# Tuning a nanobody against a ribosome-associated protein

The target is an HPF/RaiA family ribosome-associated protein from Geothrix.

Target sequence: MRIEVRSSGFTTSEALRAHLERRLGSAIARRADGILRLVVRMRDENGPRGGLDKRCRIEFELRGGPRQVVEAVAGDFYAAVDAASRRLGRAVDRALDRPLG

Starting nanobody, numbered sequentially along its chain: QVQLQESGGGLVQAGGSLRLSCVASGRTSPEEAAVWFRQAPGKERKFVAAIGDGNPEYAESVKGRFTISRDNAKNTVHLQMNSLKPEDTAVYYCHSLNFRRFDSYWGKGTQVTVSS

Predicted starting complex, target first:
């Protein structure tokens, strides 16, 4: 599995990166064998204006499948990472459990 | 390059116990998820147990019998397997995700054989 992590509009802390690693790892642990690539993009969209402006977007590529995307927006990056990681786990489970047509 | 090496496999009678170890060379981060998979002859690789940032997760078939743990001082993950059954016979693989190196790693596997 190839893994990429990118950030825009802020500098990622070691604490946030460690949190991301834990949440992604836990979300996909059962299905790690079926995933070829993960690309995580974190973006601060509004900056000083505030609101729900922290985006975590995860693109993933499954063995023999198309590229797919999940994302979440929240008031802080830890919450955005948590939500996006949960959505990733559900999306991977659905995609790998479906019969190929 | 990170390398994973499994050990602790072998032949054991049903009802017995084994402790598997997975040692990572070149990895120092305790935050990475570590996973055990197993592959029985002629079957696809199946999830066994995972340890990450929350409570450990287990396949339903091993709950209450297997315990995953981590020794961060030694970069080692363990799988304690108790009350072993013939259906636990498989090659057991260690897997780790390394987001700092943007890759994931598999060990070479260790054979566990449970005789009746």

All structures and binding effects described here come from computer prediction, not from experiments.

## Design 1

The binder's E57, in CDR2, only grazes target R30. What does E57->I do?

The swap is predicted to be harmless, and the starting nanobody remains the current lead. The variant has no reliable pose, so the contacts cannot explain the result.

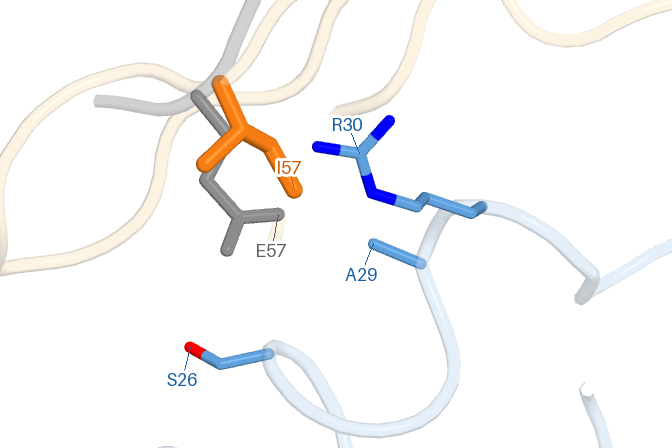
E57->I near target S26, A29 and R30, with the old side chain in gray, the new one in orange and target residues in blue. In every panel, a dashed line is a polar contact in that particular model; the text counts only contacts that most of the models share.

## Design 2

In the binder's CDR3, F102 lies against target I3, E4 and V5 and forms a backbone-to-backbone hydrogen bond with I3, a strand residue. How does F102->G fare?

It is predicted to bind better and becomes the current lead. G102 keeps the backbone bond but gives up the packing, and binder D53 loses a salt bridge to target R23. These losses do not explain a gain, though glycine's flexibility may let the loop settle more easily against the strand.

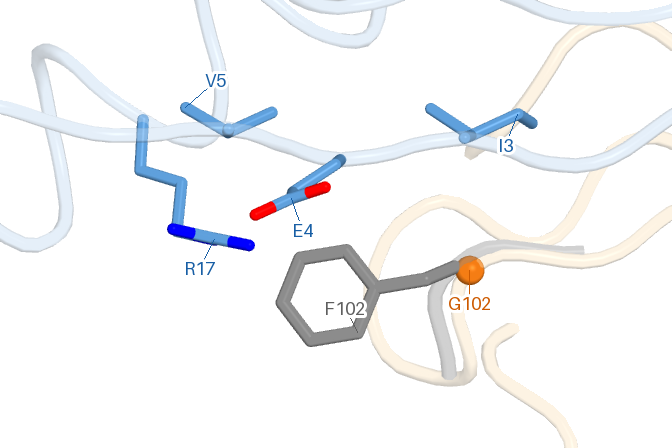
F102->G beside target I3, E4, V5 and R17.

## Design 3

The binder's F99, also in CDR3, rests on target I3, E21 and L24, where strand meets helix. What follows from F99->H?

The modelled interaction gets much weaker, and F99 stays. No pose can be trusted, but the smaller, more polar histidine is probably a poor partner for the nonpolar I3 and L24.

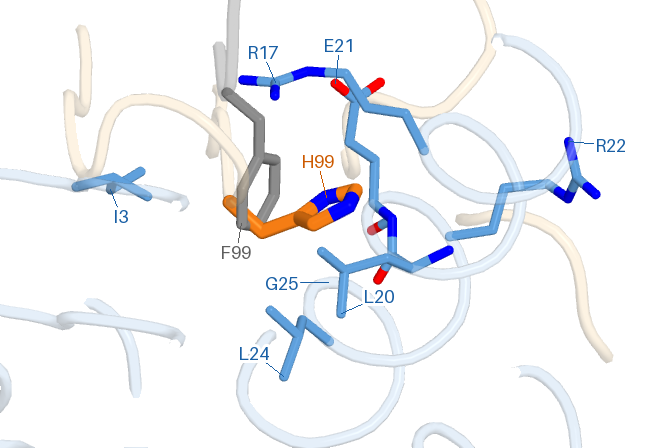
F99->H, laid onto the earlier design's pose, among target I3, E21, L24 and G25.

## Design 4

S104 in the binder's CDR3 hydrogen-bonds to the backbone of target M1, partly through its own backbone. What is the effect of S104->Y?

This swap is predicted to be very harmful and is dropped. The variant's placement is uncertain. A bulky ring may simply not fit where serine sits close against the start of the target chain.

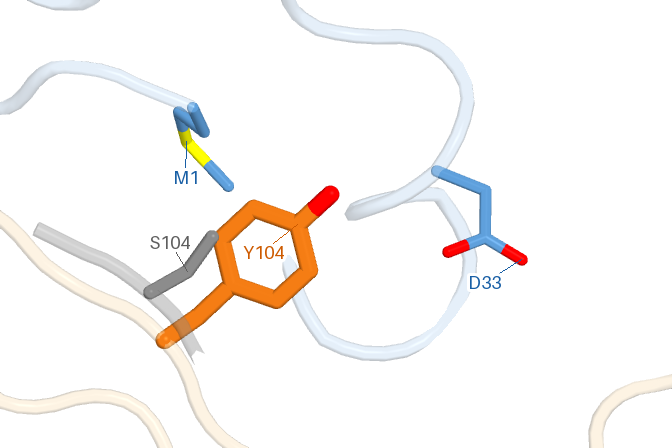
S104->Y near target M1 and D33.

## Design 5

The binder's A33, in CDR1, touches G25 on the target helix. How does A33->L compare with the current lead?

It ranks far better and takes over as the current lead. L33 covers target A29 as well as G25, and binder R100 gains packing on target E21. Glycine and alanine a turn apart leave a low patch on the helix, which leucine likely fills more fully than alanine can.

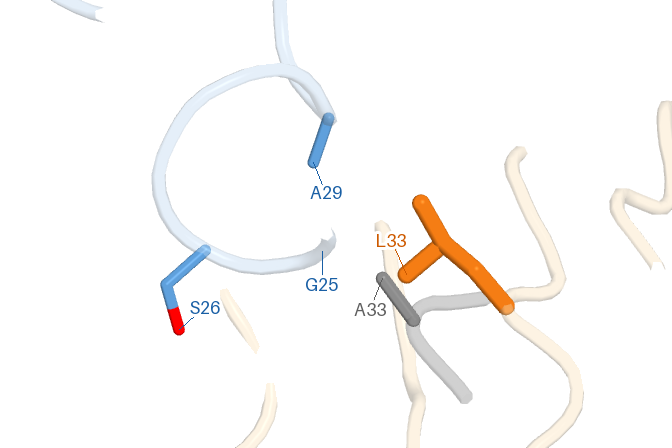
A33->L facing target G25, S26 and A29.

## Design 6

In the current lead, D53 of CDR2 leans on target R22 and forms a salt bridge with it. What happens with D53->Y?

The ranking is about the same, so D53 is retained. Y53 lies against target E21 and R22, while the binder's framework residue F37 picks up target A32. The added packing might offset the lost charge pair, or that pair may be worth little.

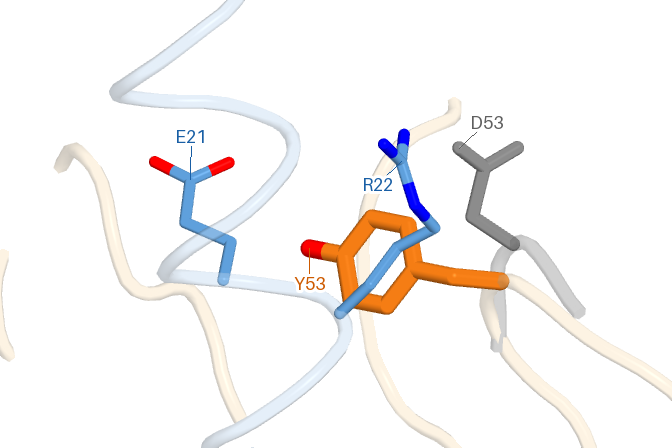
D53->Y beside target E21 and R22.

## Design 7

Binder D53 still pairs with target R22. What about D53->A?

This too is predicted to be harmless, and the current lead stands. A53 touches R22 without a salt bridge. Since even a small, uncharged residue suffices, the bridge probably adds little, as is common for charge pairs exposed to water.

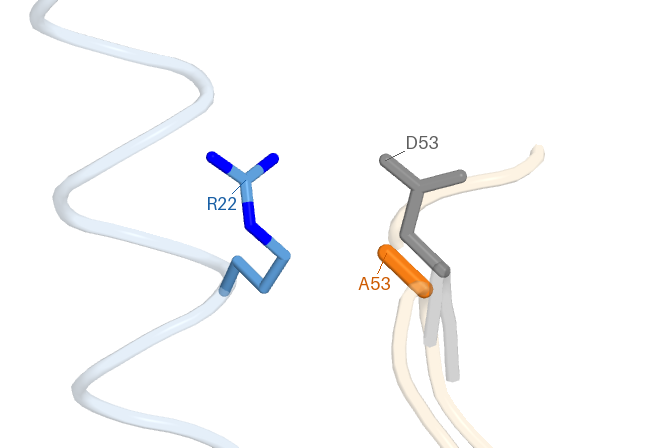
D53->A next to target R22.

## Design 8

The binder's Y58, in CDR2, uses its backbone to hydrogen-bond with target loop residue R30. How does Y58->Q do?

The modelled interaction holds about steady, and the swap is not kept. Q58 only brushes R30, which suggests that neither the ring nor that bond is essential.

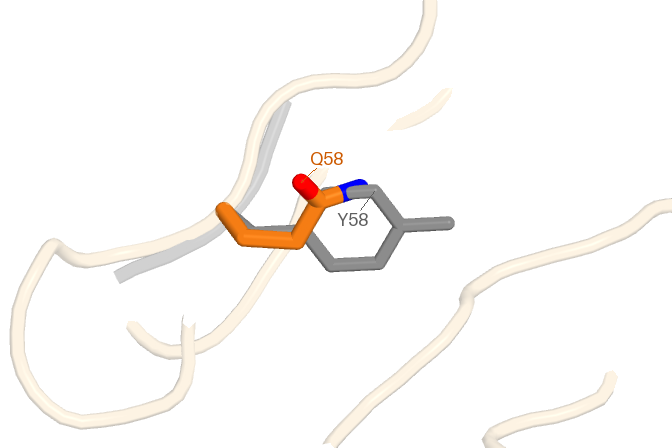
Y58->Q, with no target residue close enough to be drawn.

## Design 9

D53->N replaces the binder aspartate that pairs with target R22 with a neutral amide of similar shape. What is the result?

The design ranks about level with the current lead, which is unchanged. N53 hardly meets R22. Together with tyrosine and alanine, this points to a position that demands neither a charge nor a particular size.

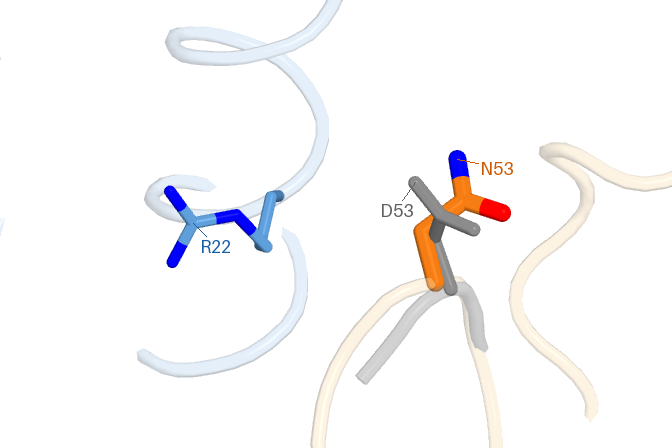
D53->N near target R22.

## Design 10

In the current lead, L33 covers target G25 and A29, E57 forms a salt bridge with target R30, and the backbone of Y58 bonds to the same arginine. What do L33->G, E57->Y and Y58->G do together?

They are predicted to weaken binding sharply, and none is kept. No dependable pose emerges. Losing the leucine is a plausible cause, given its earlier benefit, but the blame cannot be assigned to any one swap.

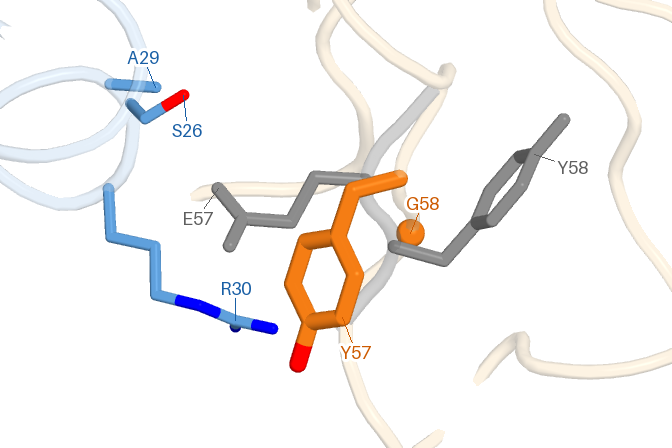
E57->Y and Y58->G, laid onto the earlier design's pose, near target S26, A29 and R30.

## Design 11

Binder E57 pairs with target R30, H95 in CDR3 skims target A32, and S104 both touches and hydrogen-bonds to target M1. How does the combination of E57->Y, H95->L and S104->L fare?

It is predicted to bind far worse and is set aside. Y57 rests on target S26, L95 still skims A32, and L104 touches M1 without hydrogen bonds. The bonds from binder Y58 to target R30 and from binder G102 to target I3 also disappear. A larger residue at 104 may dislodge CDR3, which would fit S104->Y, but the other swaps could contribute.

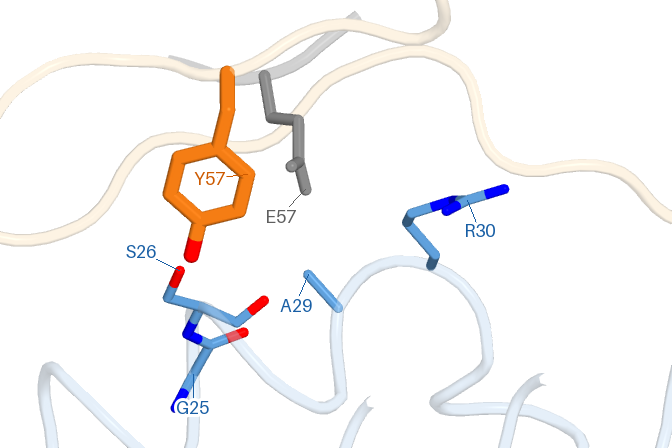
E57->Y near target G25, S26, A29 and R30.

## Design 12

L97 in the binder's CDR3 sits against target M1 and A32. What does L97->V bring?

The modelled interaction gets stronger, making this the current lead. V97 keeps M1 but loses A32, and binder S104 loses its backbone-to-backbone bond with M1. The contacts do not account for the gain; a shorter nonpolar side chain may just fit more comfortably.

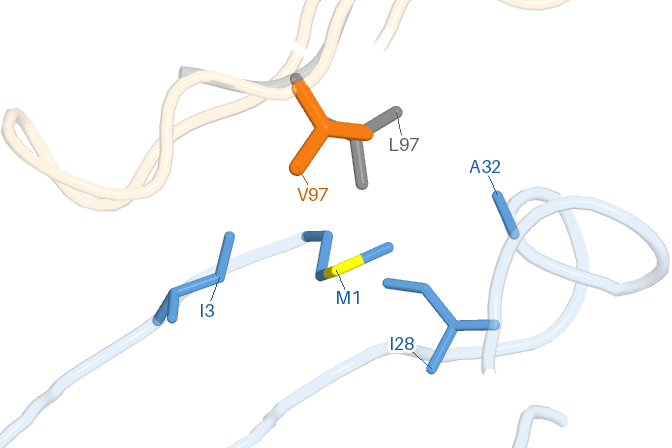
L97->V among target M1, I3, I28 and A32.

## Design 13

Binder E57 now makes only glancing contact with target S26, A29 and R30. What comes of E57->Q?

The swap is predicted to be harmless, and the current lead keeps E57. Q57 hydrogen-bonds to the backbone of target S26, and binder S104 regains its backbone bond with target M1. A new hydrogen bond often just replaces one to water, which may be why little changes.

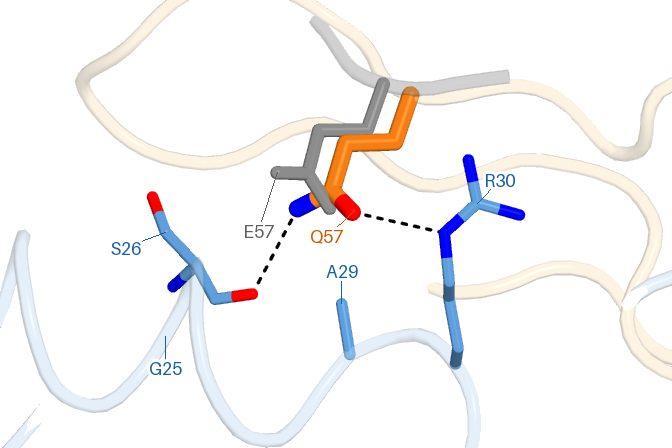
E57->Q beside target S26, A29 and R30.

## Design 14

The binder's L33 lies over target G25 and A29. How does L33->Y rank?

It ranks far worse, so leucine stays. Y33 touches target S26 along with G25 and A29, but binder V97 loses contact with target M1. The long, rigid ring probably overfills the patch and shifts the binder. Of the residues tried singly here, leucine appears to be the best size.

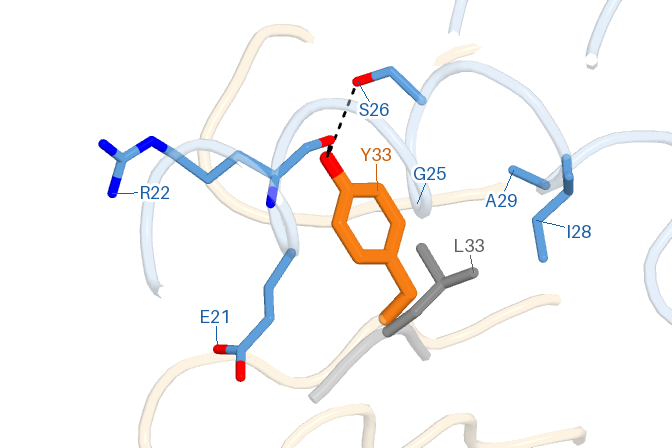
L33->Y against target G25, S26, I28 and A29.

## Design 15

D103 in the binder's CDR3 lightly brushes target M1 and I3. What does D103->N change?

Predicted binding stays much the same, and the swap is not adopted. N103 grazes target M1, R2 and I3, while binder S104 regains packing and its backbone bond with M1. The charge at 103 seems unimportant.

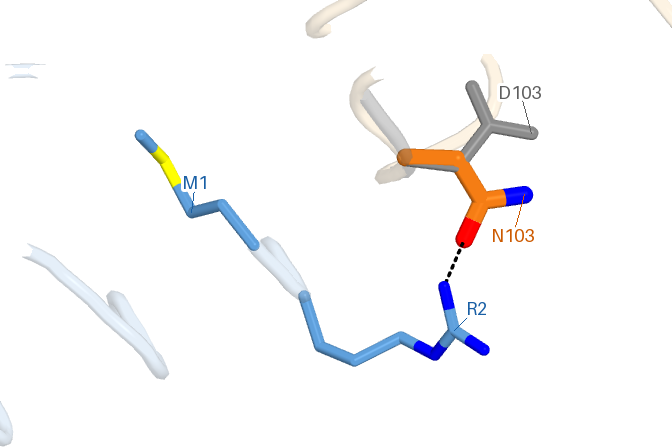
D103->N near target M1 and R2.

## Design 16

The binder's G54, in CDR2, has no consistent contact with the target. What is the effect of G54->D?

The design ranks about the same, leaving the current lead in place. D54 forms a salt bridge with target R23 and a hydrogen bond with target S26. The cost of pulling these polar groups out of water may cancel their benefit.

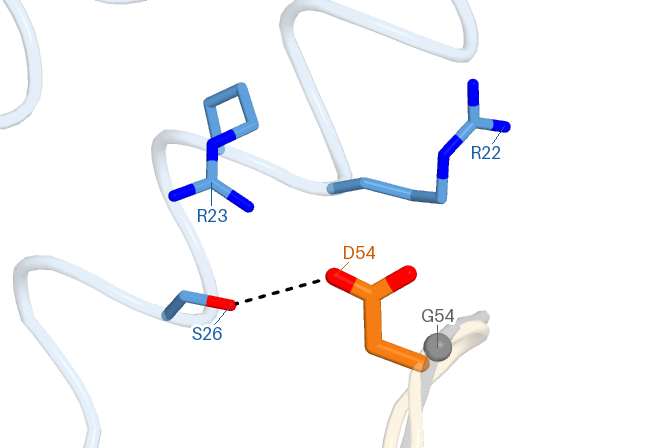
G54->D beside target R22, R23 and S26.

## Design 17

Binder E31, in CDR1, lies against the like-charged target E21. In CDR2, G52 has no lasting target contact, and E57 grazes target S26, A29 and R30. What do E31->N, G52->V and E57->Q do together?

The set is predicted to strengthen binding and becomes the current lead. N31 still touches E21 but without the charge repulsion, V52 settles on target G25, and Q57 bonds to the backbone of S26. E57->Q alone made little difference, so relieved repulsion or added helix packing may be responsible, though neither is tested separately.

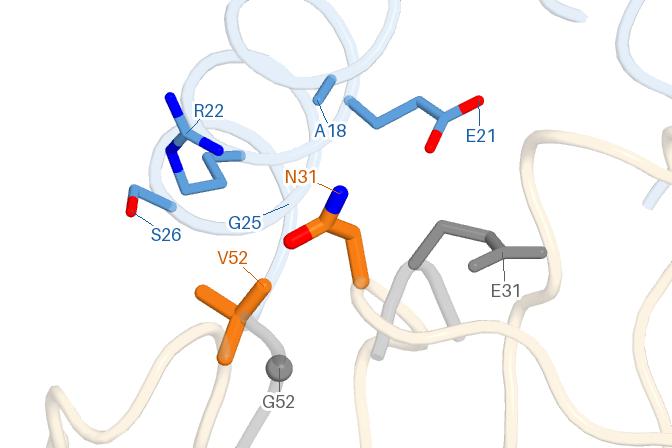
E31->N and G52->V near target E21, R22, G25 and S26.

## The resulting nanobody

The best design overall carries E31->N, A33->L, G52->V, E57->Q, L97->V and F102->G. It ranks far better than the start, and its interface is predicted with confidence.

Final sequence: QVQLQESGGGLVQAGGSLRLSCVASGRTSPNELAVWFRQAPGKERKFVAAIVDGNPQYAESVKGRFTISRDNAKNTVHLQMNSLKPEDTAVYYCHSVNFRRGDSYWGKGTQVTVSS

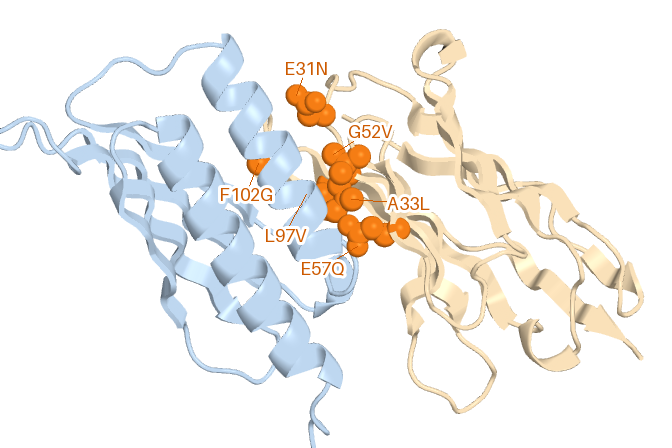
The whole final complex, with the target in pale blue, the binder in pale orange and the side chains that differ from the start as orange spheres.

## What this target wants from a binder

The predictions favor well-fitted nonpolar side chains along the target helix. Leucine at binder position 33 covers target G25, I28 and A29, and phenylalanine at 99 spans target I3, E21, L24, G25 and I28. Valine at 52 and neutral asparagine at 31 also suit the model, though their support comes only from a combined change.

Near the start of the target chain, small binder residues are favored: valine at 97 and serine at 104 against target M1, and glycine at 102, whose backbone pairs with target I3.

Other modelled contacts are never tested by a swap. Binder R100 forms salt bridges with target E14 and E21. In the framework, R45 pairs with target D33, F37 and W106 lie against that same residue, and F47 rests on target A29 and R30.

The predictions argue against tyrosine at binder positions 33 and 104 and against histidine at 99. Single swaps at 53, 54, 57, 58 and 103 change little, even when they make or break a salt bridge. On this target, the fit of a side chain appears to matter more for predicted binding than extra polar contacts do.